The starting design is a 63-residue helical minibinder that rests its second and third helices, and the loop between them, against ribosomal protein S18-alanine N-acetyltransferase from Christensenella. All structures and binding effects here are computed estimates that experiments have yet to confirm.

Target sequence: MRALSDVVIRRAERGDLEDIHYCENSSFDLPWSYAMLYDDIIENDNTVYLVVEKDGTIIGYGGMWIILDEAHITNVCILPAYRGRGYAYALMKELNRAAKEHGADAMSLEVRVSNKAALRLYKKCGFSIHGIRKRYYSNNGEDAYVMWTERGPGLEAL

Starting binder: MLEGYTEEEEMEAFDELAKTHPKFRKLLKFLKRIQKSGDWYPPQVAEYARLVRRAYLKILAAR

Structure prediction before any mutation:
């Protein structure tokens, strides 16, 4: 009994880009530019991007690169006012489903070591910490955890 | 920059990958454009280059 019935999670479209950019700027200290979002969402054939739509409003988005048998999450965010309601988890489930459909059997991501809420979410989704990329984030020199699901079973567990 | 590779060697490997796997052609064009611009880019772009190189090595290993 999830709150999935009150949102639509669907493929991102060109008309969503301003709202996606707003979500990005509202969530990250080093947000992607509009041009980079356009390139990766519209022009990159190796990606899947989804939006979370509630009552006609885009409240979040997430995306990933599909590279052979792996899916690598780029960004996942929900607008601050909509956090804590299970929407990010629902988005992660749909990304996992899309990854399987594209032949991936594992997912990965990078996350700030300080981002405890995202770490809790990703652990709930079956990710575990596999390493650290030192000074990954240029704005403050913060490290990133590298997180992976287990091959096969991890993706199936979502 | 990938460990053990110069930027030129990395670009040559990407060009060879694009010949055998045309679906990477737009991605490699994007990466080349970002590298030439000198503009700031998010750290995920550098990670993308590493992941593509890793995919290339997996293809070689499967032979």
């Amino acid at each position: 009994m999830r709150a999935l019935s009150d949102v639509v999670i669907r493929r991102a479209e060109r008309g969503d880009l301003e709202d996606i950019h707003y979500c990005e700027n509202s969530s990250f200290d080093l947000p992607w530019s509009y041009a980079m979002l356009y390139d990766d969402i519209i022009e990159n054939d190796n990606t899947v991007y989804l939006v979370v739509e509630k009552d006609g409003t885009i409240i979040g988005y997430g995306g990933m690169w599909i590279i052979l048998d792996e899916a690598h999450i780029t960004n996942v965010c929900i607008l601050p006012a909509y956090r804590g309601r299970g929407y990010a988890y629902a988005l992660m489930k749909e990304l996992n489903r899309a990854a399987k459909e594209h032949g991936a059997d594992a997912m990965s991501l990078e996350v700030r070591v300080s981002n405890k809420a995202a770490l809790r979410l990703y652990k709930k989704c079956g990710f575990s910490i596999h390493g650290i990329r030192k000074r990954y984030y240029s704005n403050n020199g913060e490290d990133a955890y590298v997180m992976w699901t287990e091959r096969g079973p991890g993706l199936e567990a979502l | 920059m990938l460990e053990g590779y110069t930027e030129e060697e990395e670009m040559e490997a990407f060009d060879e990958l694009a010949k055998t796997h045309p679906k990477f052609r737009k991605l490699l064009k994007f990466l080349k454009r970002i590298q030439k611009s000198g503009d700031w880019y998010p750290p995920q772009v550098a990670e993308y280059a590493r992941l593509v190189r890793r995919a290339y090595l997996k293809i070689l290993a499967a032979r």

On the binder's third helix, Tyr48 and Leu51 cover the target's Trp65 and Ile67, while Arg54 and Lys58 form salt bridges to the acidic patch at target Asp69 and Glu70. On the second helix, binder Phe24 touches target Ile67, and binder Phe30 and Arg33 meet target Asp39. This design is the first running best.

Q: What happens with tryptophan in place of the binder's Phe30 and proline in place of its loop residue Gly38?

A: The pair is predicted to be damaging. Phe30 lies against target Asp39, and Gly38 has no lasting contact. The variant cannot be placed reliably on the target, so contacts do not explain the loss.

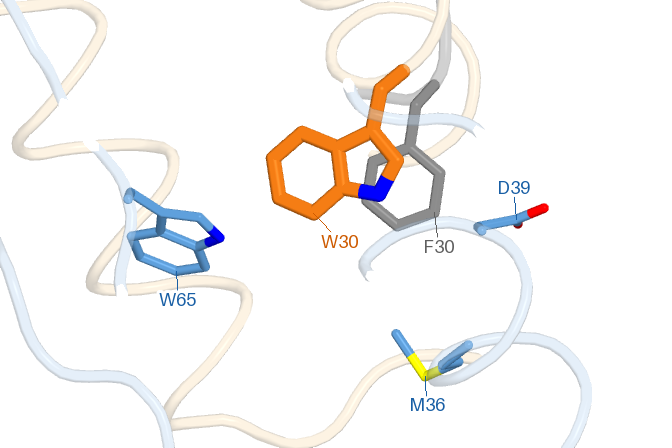
Tryptophan in place of Phe30, overlaid on the earlier pose near target Met36, Asp39 and Trp65, with the old side chain gray, the new one orange and target residues blue. Only one of the repeated predictions is pictured each time, with dashes for its possible hydrogen bonds; some don't hold up in repeat predictions, and the text doesn't count them.

Q: How does the binder fare with serine in place of Lys23 and tyrosine in place of Phe24, both on the second helix?

A: These replacements are predicted to be tolerated, without a gain, and the starting design stays. Originally, the Lys23 backbone hydrogen-bonds to target Asn46 and Phe24 touches target Ile67. Where the new residues sit is uncertain.

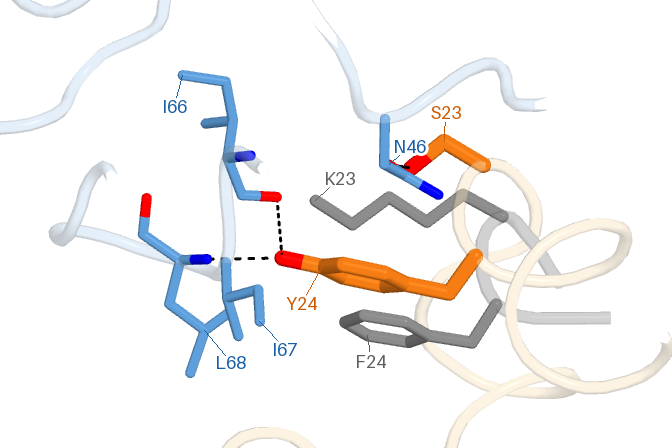
Serine in place of Lys23 and tyrosine in place of Phe24, near target Asn46, Ile66, Ile67 and Leu68.

Q: What if tryptophan in place of Phe30 comes with lysine in place of the loop's Tyr41?

A: This is a large predicted gain, and it becomes the running best. Where Phe30 meets only target Asp39, the broader indole ring spreads over target Asp39, Asp40, Glu43 and Asn44. Position 41 just grazes target Met36, before and after.

The binder also shifts. Its Leu27 settles on target Ile67, and its Arg50 and Arg54 lean on target Arg133 and Glu70 respectively, while its Lys23, Phe24 and Lys26 lose their earlier contacts. Since Trp30 also appears in the first trial's loss, the credit belongs to the pair.

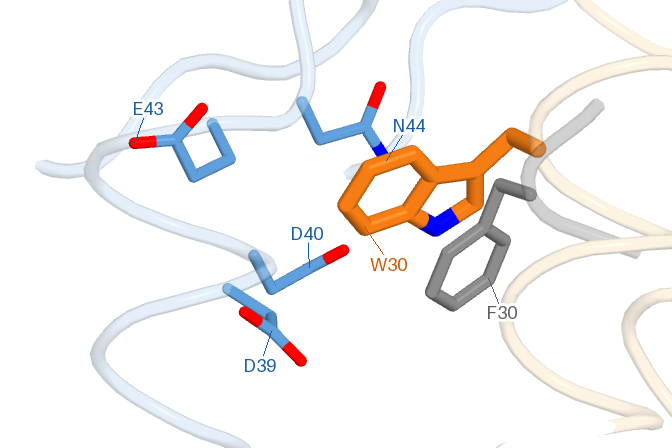
Tryptophan in place of Phe30, with the old binder overlaid on the new pose, beside target Asp39, Asp40, Glu43 and Asn44.

Q: On the third helix, what follows from serine in place of Leu51 and leucine in place of Arg54?

A: The variant is expected to be a much weaker binder. Leu51 fits against target Trp65, Ile67 and His72, of which the small, polar serine reaches only Ile67. Leucine at 54 gives up arginine's salt bridge to target Glu70 and its contact with target Trp148. Binder Pro43 also leaves target Tyr136. Lost nonpolar cover and lost charge pairing may both contribute.

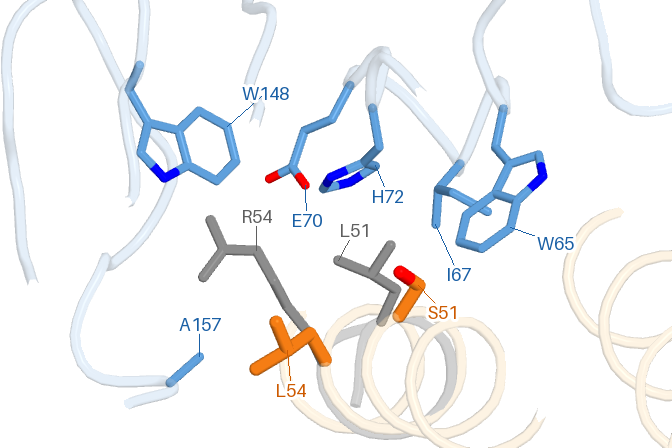
Serine in place of Leu51 and leucine in place of Arg54, near target Trp65, Ile67, Glu70, His72 and Trp148.

Q: What about arginine in place of the loop's Trp40 and isoleucine in place of the third helix's Tyr48?

A: Together they are expected to hurt. Trp40 lies against target Trp32, Met36 and Asp40, whereas arginine forms salt bridges with target Asp39 and Asp40. Isoleucine keeps tyrosine's contact with target Trp65 but misses Ile67, and binder Trp30 trades target Asp39 and Glu43 for Trp65. The new charge pairs apparently cannot repay the lost aromatic packing.

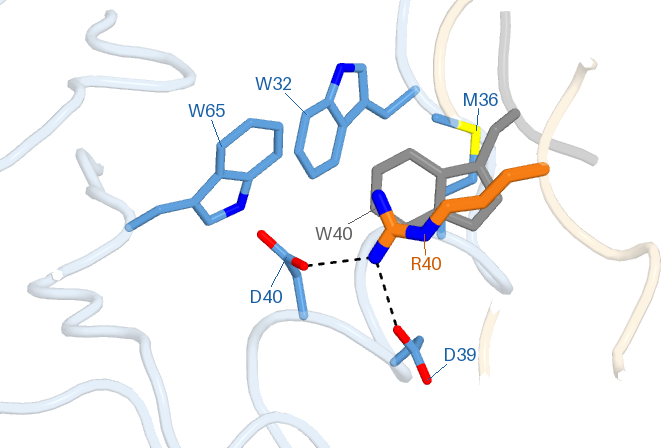
Arginine in place of Trp40, among target Trp32, Met36, Asp39, Asp40 and Trp65.

Q: What is the effect of lysine in place of Trp30 and methionine in place of Tyr48?

A: It is a large predicted loss. Lysine pairs with target Asp39 and Asp40 and touches target Asn44 and Trp65, but lacks tryptophan's contact with target Glu43. Methionine holds target Trp65 and loses Ile67. Flexible chains may be poor substitutes for broad rings here, even when they add salt bridges.

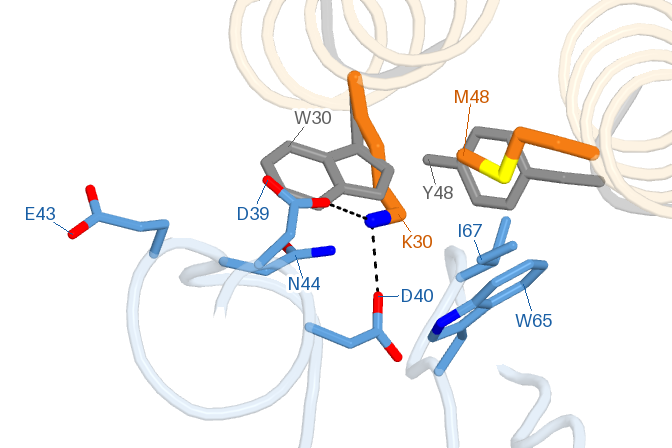
Lysine in place of Trp30 and methionine in place of Tyr48, near target Asp39, Asp40, Glu43, Asn44, Trp65 and Ile67.

Q: How do asparagine in place of Arg33, on the second helix, and tryptophan in place of Pro43, on the third, compare with the running best?

A: They are predicted to be tolerated, but bring no gain and are not kept. Arg33's salt bridge to target Asp39 and Pro43's contact with target Tyr136 disappear, and neither new side chain finds a steady partner. Binder Glu47 and Arg50 also lose interactions with target Arg133. New contacts from the binder's loop to target Ala35 and Asp39 may compensate.

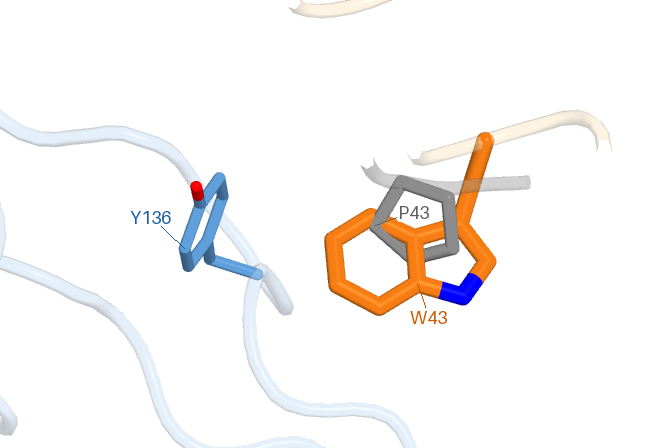
Tryptophan in place of Pro43, with the old binder overlaid on the new pose, near target Tyr136.

Q: What comes of methionine in place of the second helix's Leu27 and glutamine in place of the third helix's Arg50?

A: The result is a poorer predicted binder. Leu27 touches target Asn46 and Ile67, while methionine touches Ile67 and Leu68. Glutamine loses Arg50's packing against target Arg133. Binder Trp30 also slips off target Glu43, and binder Arg54 stops packing against target Glu70 and Trp148, suggesting a wider loosening.

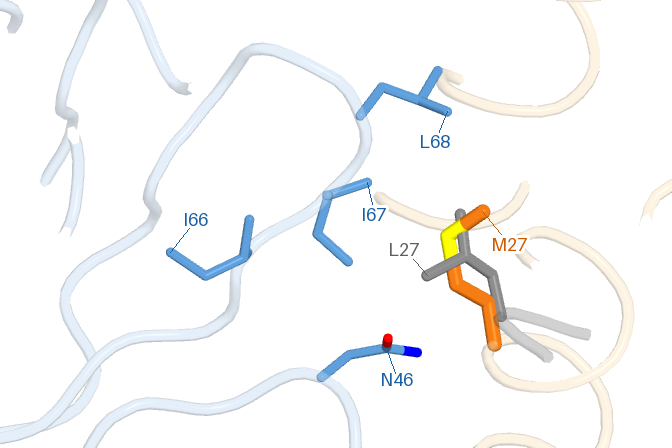
Methionine in place of Leu27, beside target Asn46, Ile66, Ile67 and Leu68.

Q: At the start of the third helix, what happens with alanine in place of Pro42 and aspartate in place of Gln44?

A: The pair is predicted to be advantageous and joins the running best. Gln44 simply rests on target Trp32, whereas aspartate hydrogen-bonds to it and touches target Met36. A carboxylate is a good acceptor for an indole NH, which may explain the gain. Position 42 has no steady contact either way, but alanine could influence the adjoining loop, where binder Trp40 gains a hydrogen bond to target Asp39.

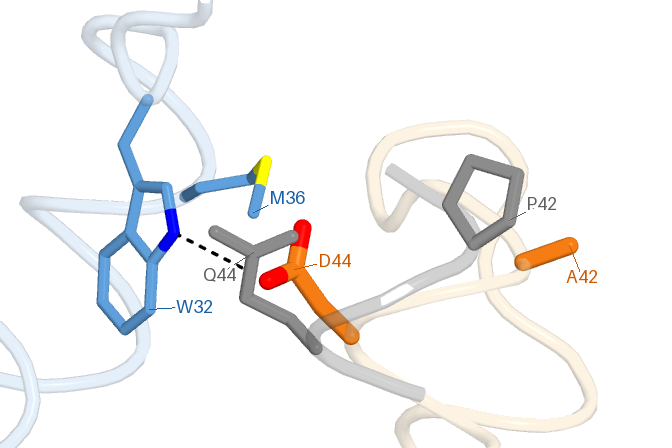
Aspartate in place of Gln44 and alanine in place of Pro42, near target Trp32 and Met36.

Q: What about phenylalanine in place of Trp30, with lysine in place of Ala61 near the binder's end?

A: No change in binding is expected, and the running best stands. Phenylalanine touches target Asp39, Glu43 and Asn44 just as tryptophan now does, so either ring seems adequate in this pose. Neither residue at 61 engages the target.

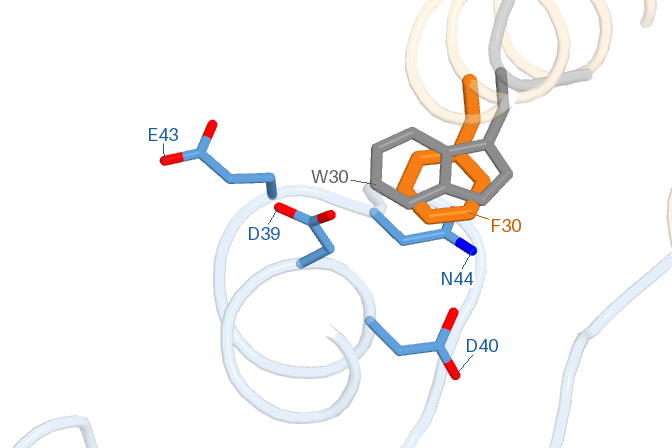
Phenylalanine in place of Trp30, against target Asp39, Asp40, Glu43 and Asn44.

Q: How does the binder respond to lysine in place of Arg33 and arginine in place of the third helix's Lys58?

A: The exchange is predicted to be severely damaging. In the running best, Arg33 pairs with target Asp39 and touches target Glu43, while Lys58 bridges target Asp69 and Glu70. Both charges are preserved, yet the variant has no dependable modelled pose, leaving the cause unclear.

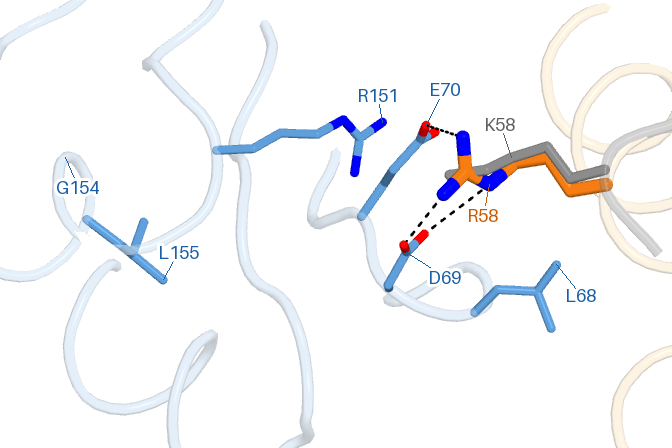
Arginine in place of Lys58, near target Leu68, Asp69, Glu70 and Arg151.

Q: What does glutamate in place of Tyr48 do on its own?

A: It makes a far poorer predicted binder. Tyrosine lies against target Trp65, and a charged carboxylate is probably costly to bury on that nonpolar surface. The variant's own contacts cannot be assigned with confidence.

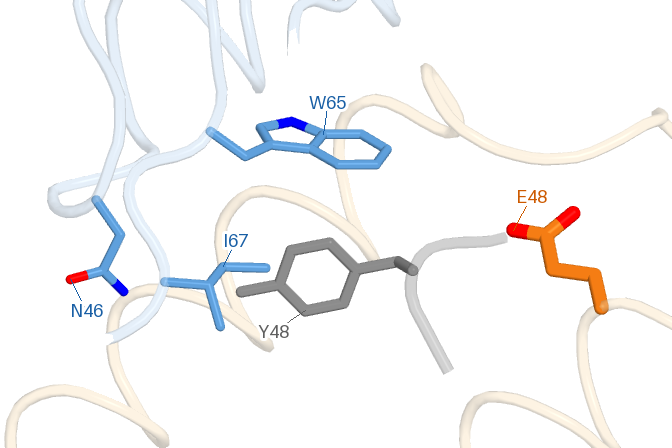
Glutamate in place of Tyr48, overlaid on the earlier pose near target Asn46, Trp65 and Ile67.

Q: What does arginine in place of the neighbouring Glu47 do on its own?

A: It is expected to help, and is carried into the running best. Glu47 forms a salt bridge with target Arg133 but sits close to the like charge of target Glu110. Arginine instead pairs with Glu110, lies along target Trp65 and hydrogen-bonds to the backbone of target Ile73. Turning repulsion into attraction, with longer reach, is the likely benefit.

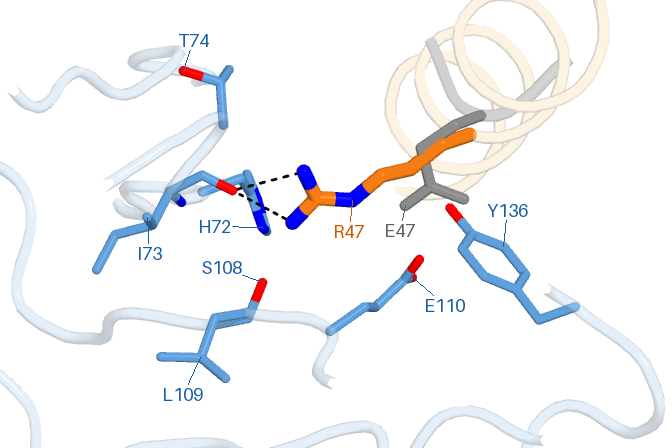
Arginine in place of Glu47, near target His72, Ile73, Thr74 and Glu110.

Q: What if phenylalanine in place of Trp30 is combined with proline in place of the loop's Lys41?

A: The combination is predicted to be neutral and is not adopted. Phenylalanine again keeps the contacts with target Asp39, Glu43 and Asn44. Proline sits against target Met36, which lysine only brushes, while binder Asp44 loses its packing against target Trp32.

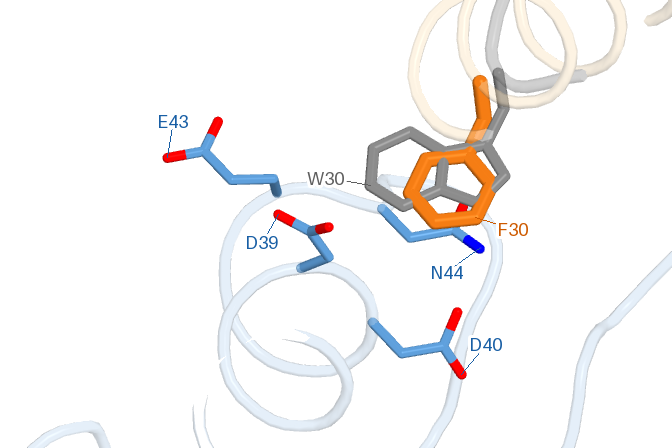
Phenylalanine in place of Trp30, beside target Asp39, Asp40, Glu43 and Asn44.

Q: What follows from valine in place of Arg33 alone?

A: The replacement is predicted to be tolerated, leaving the running best unchanged. Valine keeps neither the salt bridge to target Asp39 nor the contact with target Glu43, so these appear dispensable. That casts suspicion on Arg58 in the earlier lysine and arginine exchange, though no trial isolates it.

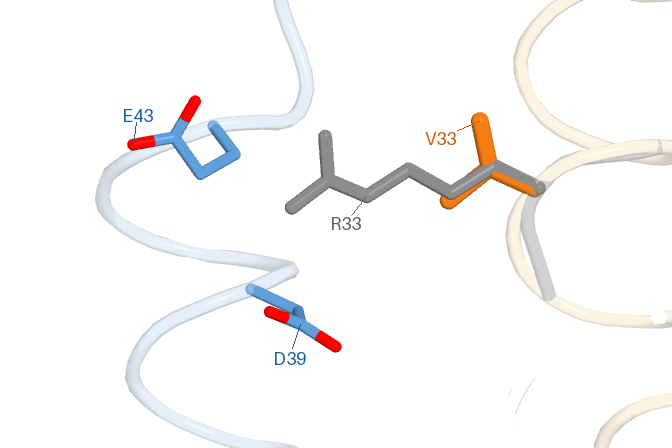
Valine in place of Arg33, near target Asp39 and Glu43.

Q: How do glutamine in place of Trp30 and leucine in place of Arg47 fare?

A: They give a predicted loss. Glutamine retains target Asn44 but not Asp39 or Glu43. Leucine touches target Trp65, His72 and Glu110, but cannot supply arginine's salt bridge or its hydrogen bond to the target backbone. Binder Arg50 also loses a salt bridge to target Glu110. Either replacement could be responsible.

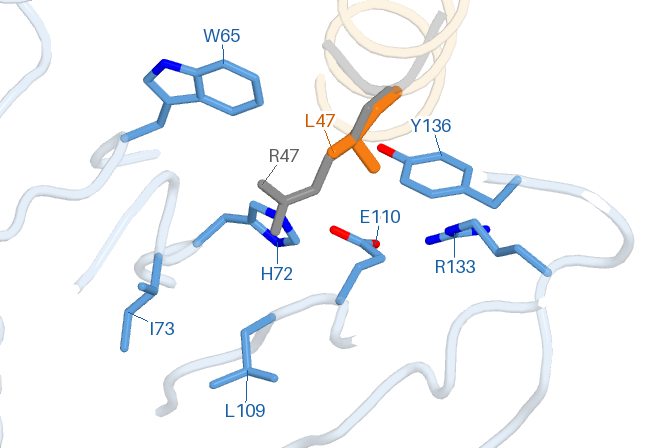
Leucine in place of Arg47, near target Trp65, His72, Ile73, Glu110 and Arg133.

The overall best design carries Trp30, Lys41, Ala42, Asp44 and Arg47. Its interface is modelled with confidence, and it is expected to be a much stronger binder than the starting design.

Its sequence: MLEGYTEEEEMEAFDELAKTHPKFRKLLKWLKRIQKSGDWKAPDVARYARLVRRAYLKILAAR

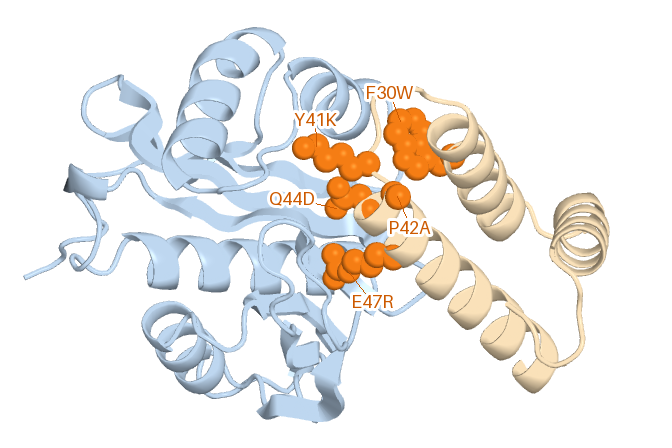
The whole final complex, with the target pale blue, the binder pale orange and side chains that differ from the start as orange spheres.

The predictions favor a binder that covers target Trp65 and Ile67 with an aromatic ring at position 48 and a nonpolar side chain such as leucine at 51. Nearby, they favor tryptophan or phenylalanine at binder position 30, tryptophan at 40, and a hydrogen-bond acceptor such as aspartate at 44, facing target Trp32. Positive side chains suit the acids opposite the third helix: most clearly Arg47 for target Glu110, with less direct support for binder Arg50 there and for binder Arg54 and Lys58 at the target's Asp69 and Glu70 patch. Binder positions 33, 43 and 61 appear more permissive.

The predictions argue against an acid at binder position 48 or beside target Glu110, against shrinking the binder's Leu51 while removing its Arg54, and against trading the binder's aromatic rings for salt bridges to target Asp39 and Asp40.